Recognition of a DUF5063 domain-containing protein by a minibinder

A protein surface that mixes helices, strands and loops poses a mixed chemical problem. A partner must cover its nonpolar groups while compensating its polar groups for the water they lose. Here the surface belonged to a DUF5063 domain-containing protein from Massilia, and the partner was an 82-residue minibinder.

The target sequence, possibly a single domain of the protein, was: MSQDTLDTIAPFVESVRAFCRWAEGDLLPGDAQMTAARRHLARLYAQALDLPQRDCDWGDEARKVSHEAWSAMFKRFGALPVNYYAESANPLDIAGGDTMIGDLADDLADIWRDLKHGLNLLDGGEADAALFHWREHFIIHWGSHAASALNVLQYWEQRQPRTWA

The starting binder sequence was: GRYYVLPVSDDVTDETVEKVLDLLLAPDVNEESAEEAVSILFKGKDISEEDRRDYVDMLLNLAKNGREQDILGLIELSRKKQ

A model of the two together, with the target as the first chain:
């Protein structure tokens, strides 16, 4: 990977590291963690849109975050004040779209797993594979989880008591 | 995971919902309680083993966290699909 590309993605890598440190740290108190989740996901989403395209073979499968690690993270996020929420299966179908049930803990654990896998690749010296992994999985996986989570987090923030507006 | 809200059994009435809530809101709620709730709600419905397990896990999680209104909301959505 060229130095120019490394410089270009450095802010995103820093945001990924910050998110992972937050997710892996203490989740107390719950309201503050909802606000923090929103800020992390908004930054990640905006920066992911600008990730450069790099065609690369998939990275080493040994760098994948295990199901057990995902399950532990999922359980940690279960402590948030919001878990399940309704969302439209087809938001462009105004007349009759089916309802689906999303899970904020699942969203955050899935995002964490995808981002952490990319960090493991980067830290293992596979920078091109890390970038390819983050960008491709943003498109097909963690990006939709982030969008759904941001909608819920925004809704929750708007319903919180405020002292003065 | 995300999953579609599934239609409940034709047999589900307001009394059925009260029975399911009594089961799920009991202090000793456990996996067996959630399995029974799913069996009541989807009696005679052909749901996959994966969907059944997902519903059991979701209802148990809501119940253990005291999320009564979320349980009601889910059941109401499922009744609308009936």

All structures and changes in binding were computed, and none was measured. Each variant was made from the best design so far, the incumbent, and compared with it. The starting binder could not be placed on the target with confidence.

Y4P, in the binder's N-terminal loop, made the modelled interaction stronger and was kept. The binder now took up a defined position, although P4 only grazed target M100. So little contact hardly explained the gain. Proline restricts backbone rotation and may have held the loop in a suitable shape.

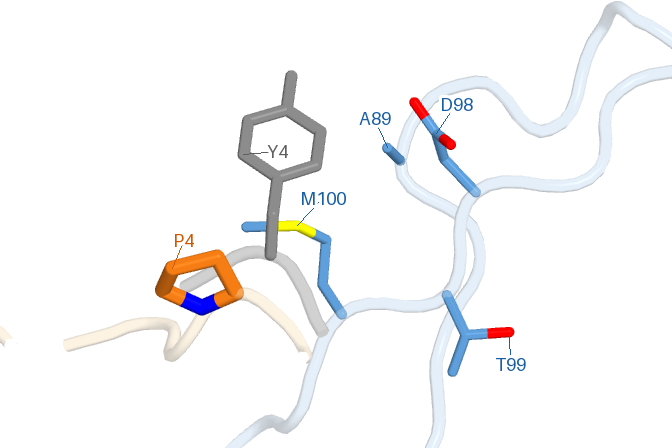
Y4P is shown with the old side chain in gray, the new one in orange, and target A89, D98, T99 and M100 in blue. These views use one predicted model apiece and draw its polar contacts as dashes; the description keeps to bonds found in a majority of the models.

G1R at the N-terminus and L62A in helix 3 came together, and predicted affinity increased greatly. Both were carried forward. Binder residue 1 hydrogen-bonded through its backbone to target D106 before and after. Binder L62 had rested against target Y84, which the alanine scarcely reached, and binder Y3 also lost its packing there. Meanwhile, binder R67 gained hydrogen bonds to target N83 and the backbone of target G78 and L80. A smaller residue at 62 may have let the binder settle differently, but neither mutation could be credited alone.

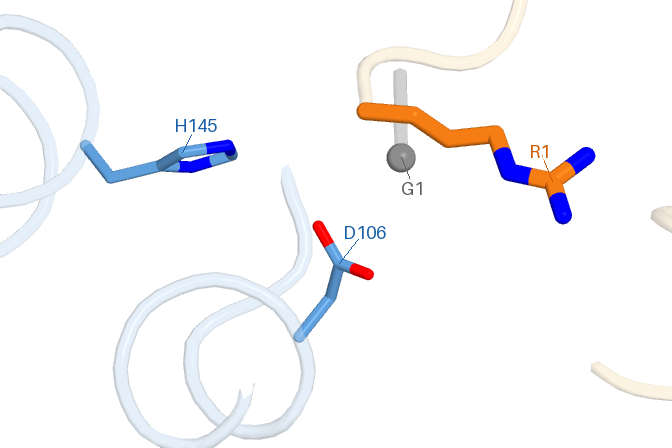
G1R is shown with target D106 and H145.

M58I, in helix 3, was expected to hurt and was set aside. The methionine had lain against target Y84 and I101, with its backbone hydrogen-bonded to Y84. Isoleucine kept only the packing with Y84, and binder R2 lost contacts that included a salt bridge with target D107. The shorter, branched side chain probably lacked methionine's reach.

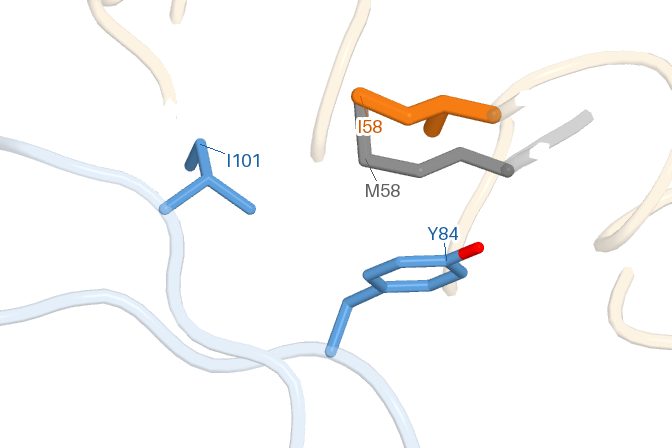
M58I is shown with target Y84 and I101.

The predicted effect of L74K, in helix 4, was negative, so the incumbent stood. Lysine packed against target Y84 and I101 as leucine had, while the binder's N-terminal loop gained some hydrogen bonds and lost others. The contacts gave no clear explanation, but partly burying a charge beside these side chains may have been costly.

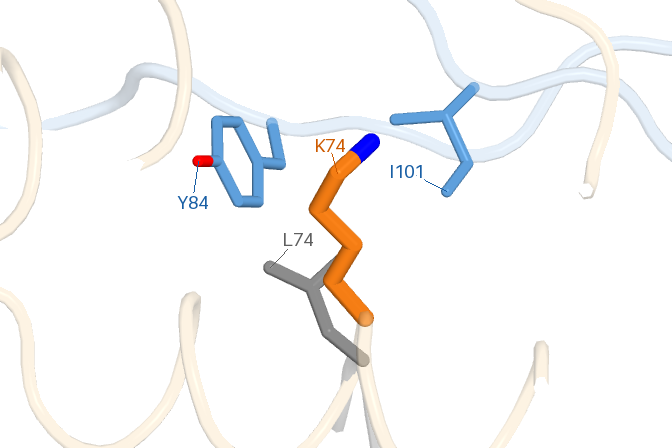
L74K is shown with target Y84 and I101.

With L77F, farther along helix 4, the modelled interaction became much weaker, and leucine stayed. Phenylalanine preserved the contact with target I101 and also reached target A86, but binder Y3 lost its hydrogen bond and packing with target D103. The rigid ring may have crowded the interface enough to displace the N-terminal loop.

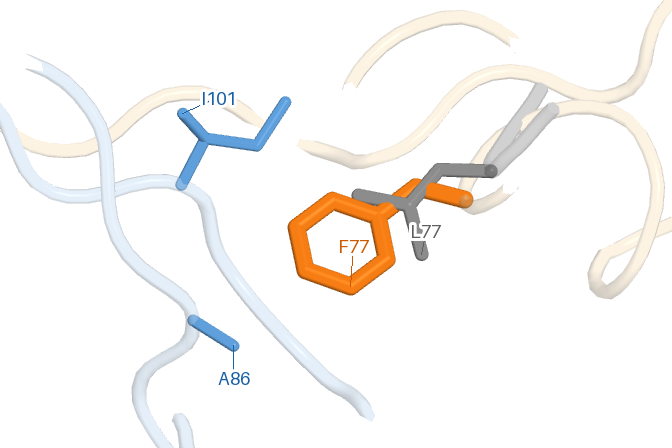
L77F is shown with target A86 and I101.

M58V decreased predicted affinity and was not kept. Like isoleucine, valine still packed against target Y84 but lost the backbone hydrogen bond to it and the contact with target I101. Nearby, binder N65 replaced binder N61 as a hydrogen-bond partner of target N83. Both substitutions suggested that position 58 was better served by a long, flexible side chain.

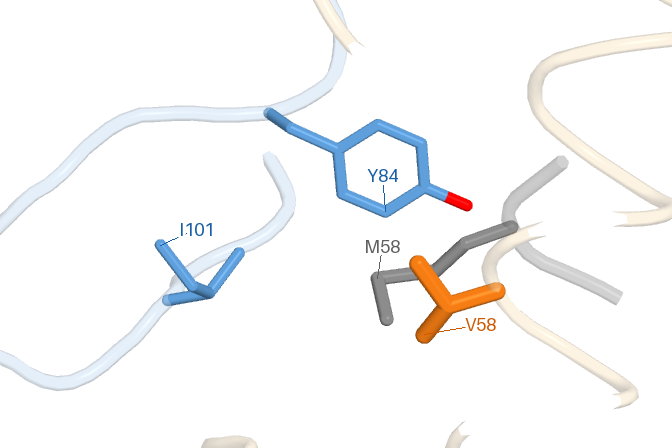
M58V is shown with target Y84 and I101.

L74I was predicted to be advantageous and became part of the incumbent. Whereas leucine had touched target Y84 and I101, isoleucine touched only I101. Helix 3 gained packing, with binder N61, A62 and N65 meeting target F74, Y84 and G78, respectively, although binder R2 and Y3 gave up some contacts. Moving the side-chain branch closer to the backbone may have allowed helix 3 to sit more snugly.

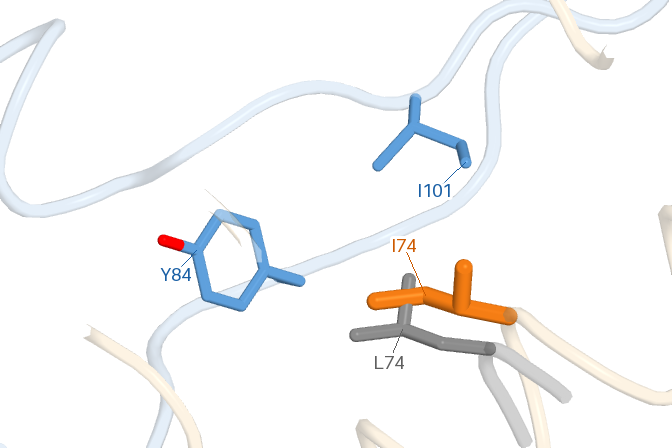
L74I is shown with target Y84 and I101.

N65D, in helix 3, had a strongly negative predicted effect and was dropped. Asparagine had packed against target G78 and hydrogen-bonded to target N83, while aspartate merely brushed them. Binder N61 and D70 also lost their hydrogen bonds to target Y84. Since the two side chains are nearly the same size, the likely cause was the exchange of a neutral amide for a charged group unable to donate a hydrogen bond.

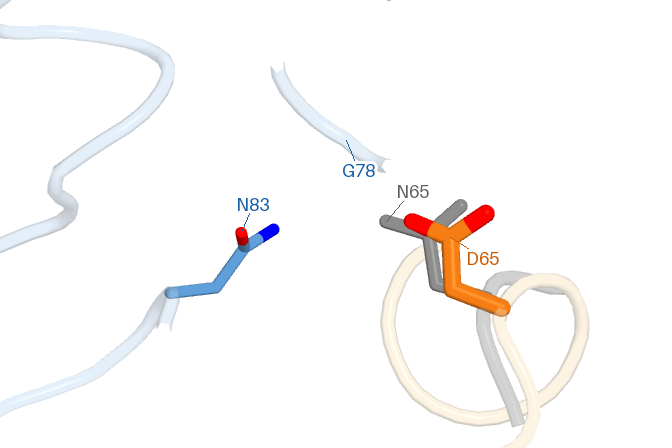
N65D is shown with target G78 and N83.

Y3M, in the N-terminal loop, was expected to hurt considerably, so tyrosine remained. The backbone-to-backbone hydrogen bond with target I101 survived, but the packing against that residue vanished. Binder L77 lost touch with I101 too, and binder N65 and D70 also lost contacts. The aromatic ring appeared to support an arrangement that backbone pairing alone could not maintain.

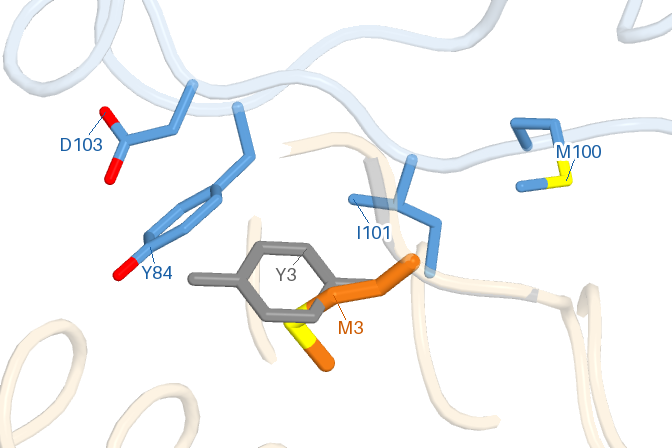
Y3M is shown with target Y84, M100, I101 and D103.

R67T, in the loop between helices 3 and 4, sharply decreased predicted affinity and was discarded. Arginine had hydrogen-bonded to the backbone of target G78 and L80, and had both bonded to and lain against target N83. Threonine made no lasting contact, and binder N65 lost its hold on G78 and N83. Arginine carries hydrogen-bond donors on a long tether, well suited to backbone carbonyls, and threonine was presumably too short to substitute.

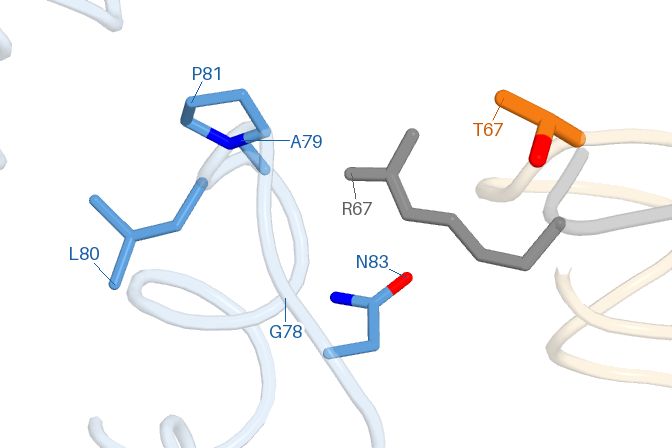
R67T is shown with target G78, A79, L80, P81 and N83.

I74V was predicted to be tolerated, with essentially no change, and the incumbent retained isoleucine. Valine kept the contact with target I101 and added target Y84, while gains at binder R2 and D70 accompanied losses at binder N61 and A62. Taken with leucine and lysine, this suggested a preference at position 74 for a nonpolar side chain branched at its β-carbon.

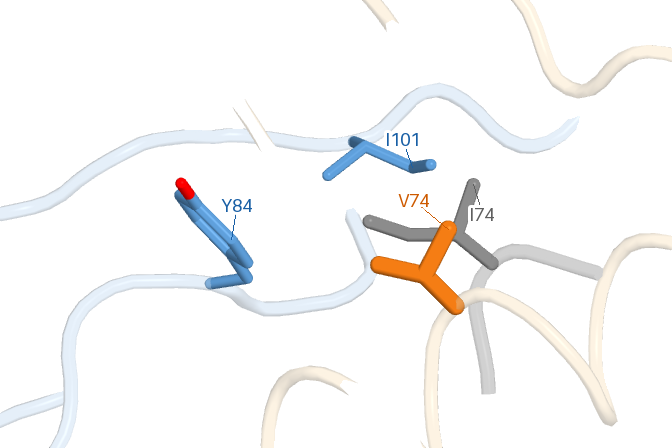
I74V is shown with target Y84 and I101.

R67M weakened the modelled interaction, and arginine stayed. Methionine packed against target N83 and Y84 but formed none of arginine's hydrogen bonds, and binder N65 lost its bond to N83. The penalty was smaller than with threonine, perhaps because a long nonpolar chain could preserve packing even without the polar tip.

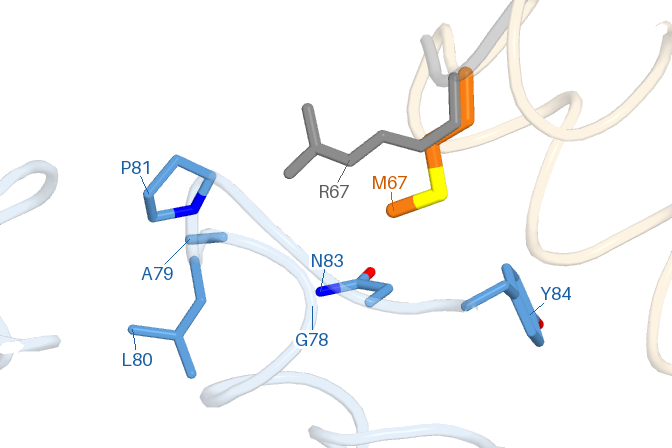
R67M is shown with target G78, L80, N83 and Y84 among the surrounding residues.

R2V, in the N-terminal loop, was predicted to be damaging and was not adopted. Arginine had formed a salt bridge with target E87 and a hydrogen bond to target S148, while packing against target E87 and M100. Valine retained only the M100 contact, implying that arginine's reach and charge contributed beyond simple nonpolar coverage.

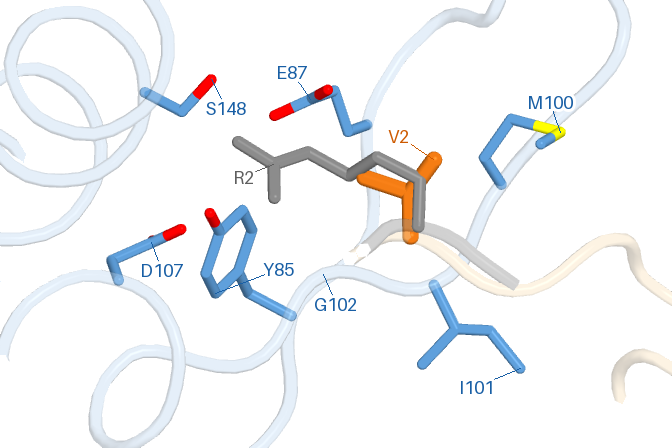
R2V is shown with target residues including E87, M100 and S148.

D70G, in helix 4, made the modelled interaction far weaker and was rejected. Aspartate had rested against target Y84 and hydrogen-bonded to its backbone, whereas glycine had no persistent contact. The bond from binder N65 to target N83 disappeared as well. Loss of the carboxylate was a plausible cause, and glycine's flexibility may also have loosened the helix.

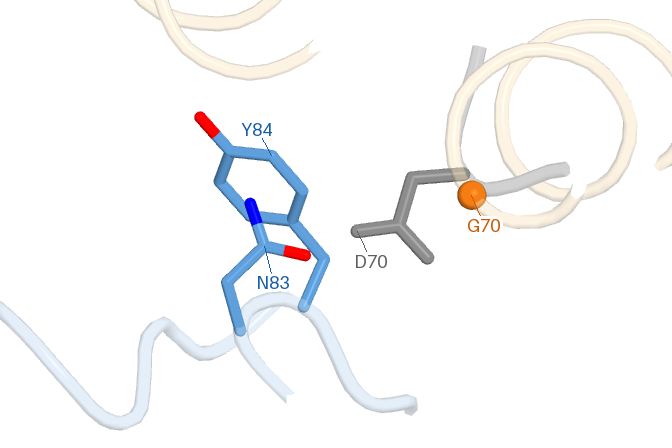
D70G is shown with target N83 and Y84.

A62I in helix 3 and L77N in helix 4 were together predicted to be severely damaging, and neither was kept. In the incumbent, A62 had packed against target Y84, and L77 against target T99 and I101. The variant could not be positioned reliably, so its contacts were unknown. Added bulk at 62, a polar amide at 77, or both could have been responsible.

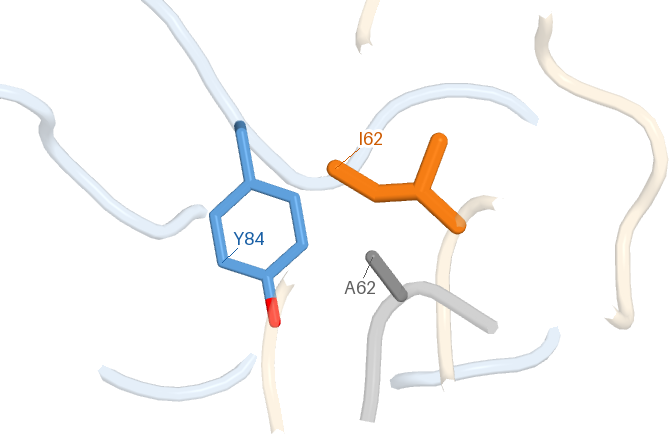
A62I is shown with target Y84.

The best design overall was the incumbent established by L74I, which also carried G1R, Y4P and L62A. Its predicted binding was far stronger than that of the start, and its interface was modelled with confidence.

Its sequence was: RRYPVLPVSDDVTDETVEKVLDLLLAPDVNEESAEEAVSILFKGKDISEEDRRDYVDMLLNAAKNGREQDILGIIELSRKKQ

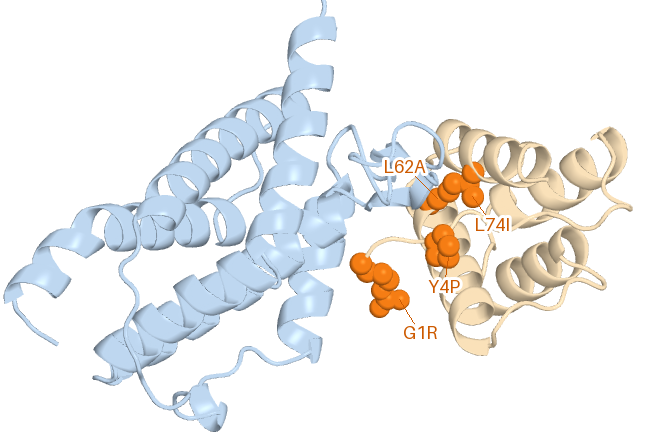
The final complex is shown with the target in pale blue, the binder in pale orange, and the side chains that differ from the start as orange spheres.

The predictions favored a binder that covered target Y84 and I101 with closely fitted side chains. This meant an aromatic ring at binder position 3, a long, flexible methionine at 58, isoleucine or valine at 74, and leucine at 77. Proline was preferred to tyrosine at 4, while arginine at 1 and alanine at 62 were supported only as a pair. Around this packing, the predictions favored specific polar partners: binder R2 for target E87 and S148, the neutral amide of binder N65 for target N83, binder R67 for the backbone of target G78 and L80, and binder D70 for the backbone of target Y84. The changes to avoid in the binder were short branched residues at 58, charge at 65 or 74, a bulky ring at 77, loss of the ring at 3, and removal of the charged groups at 2, 67 and 70.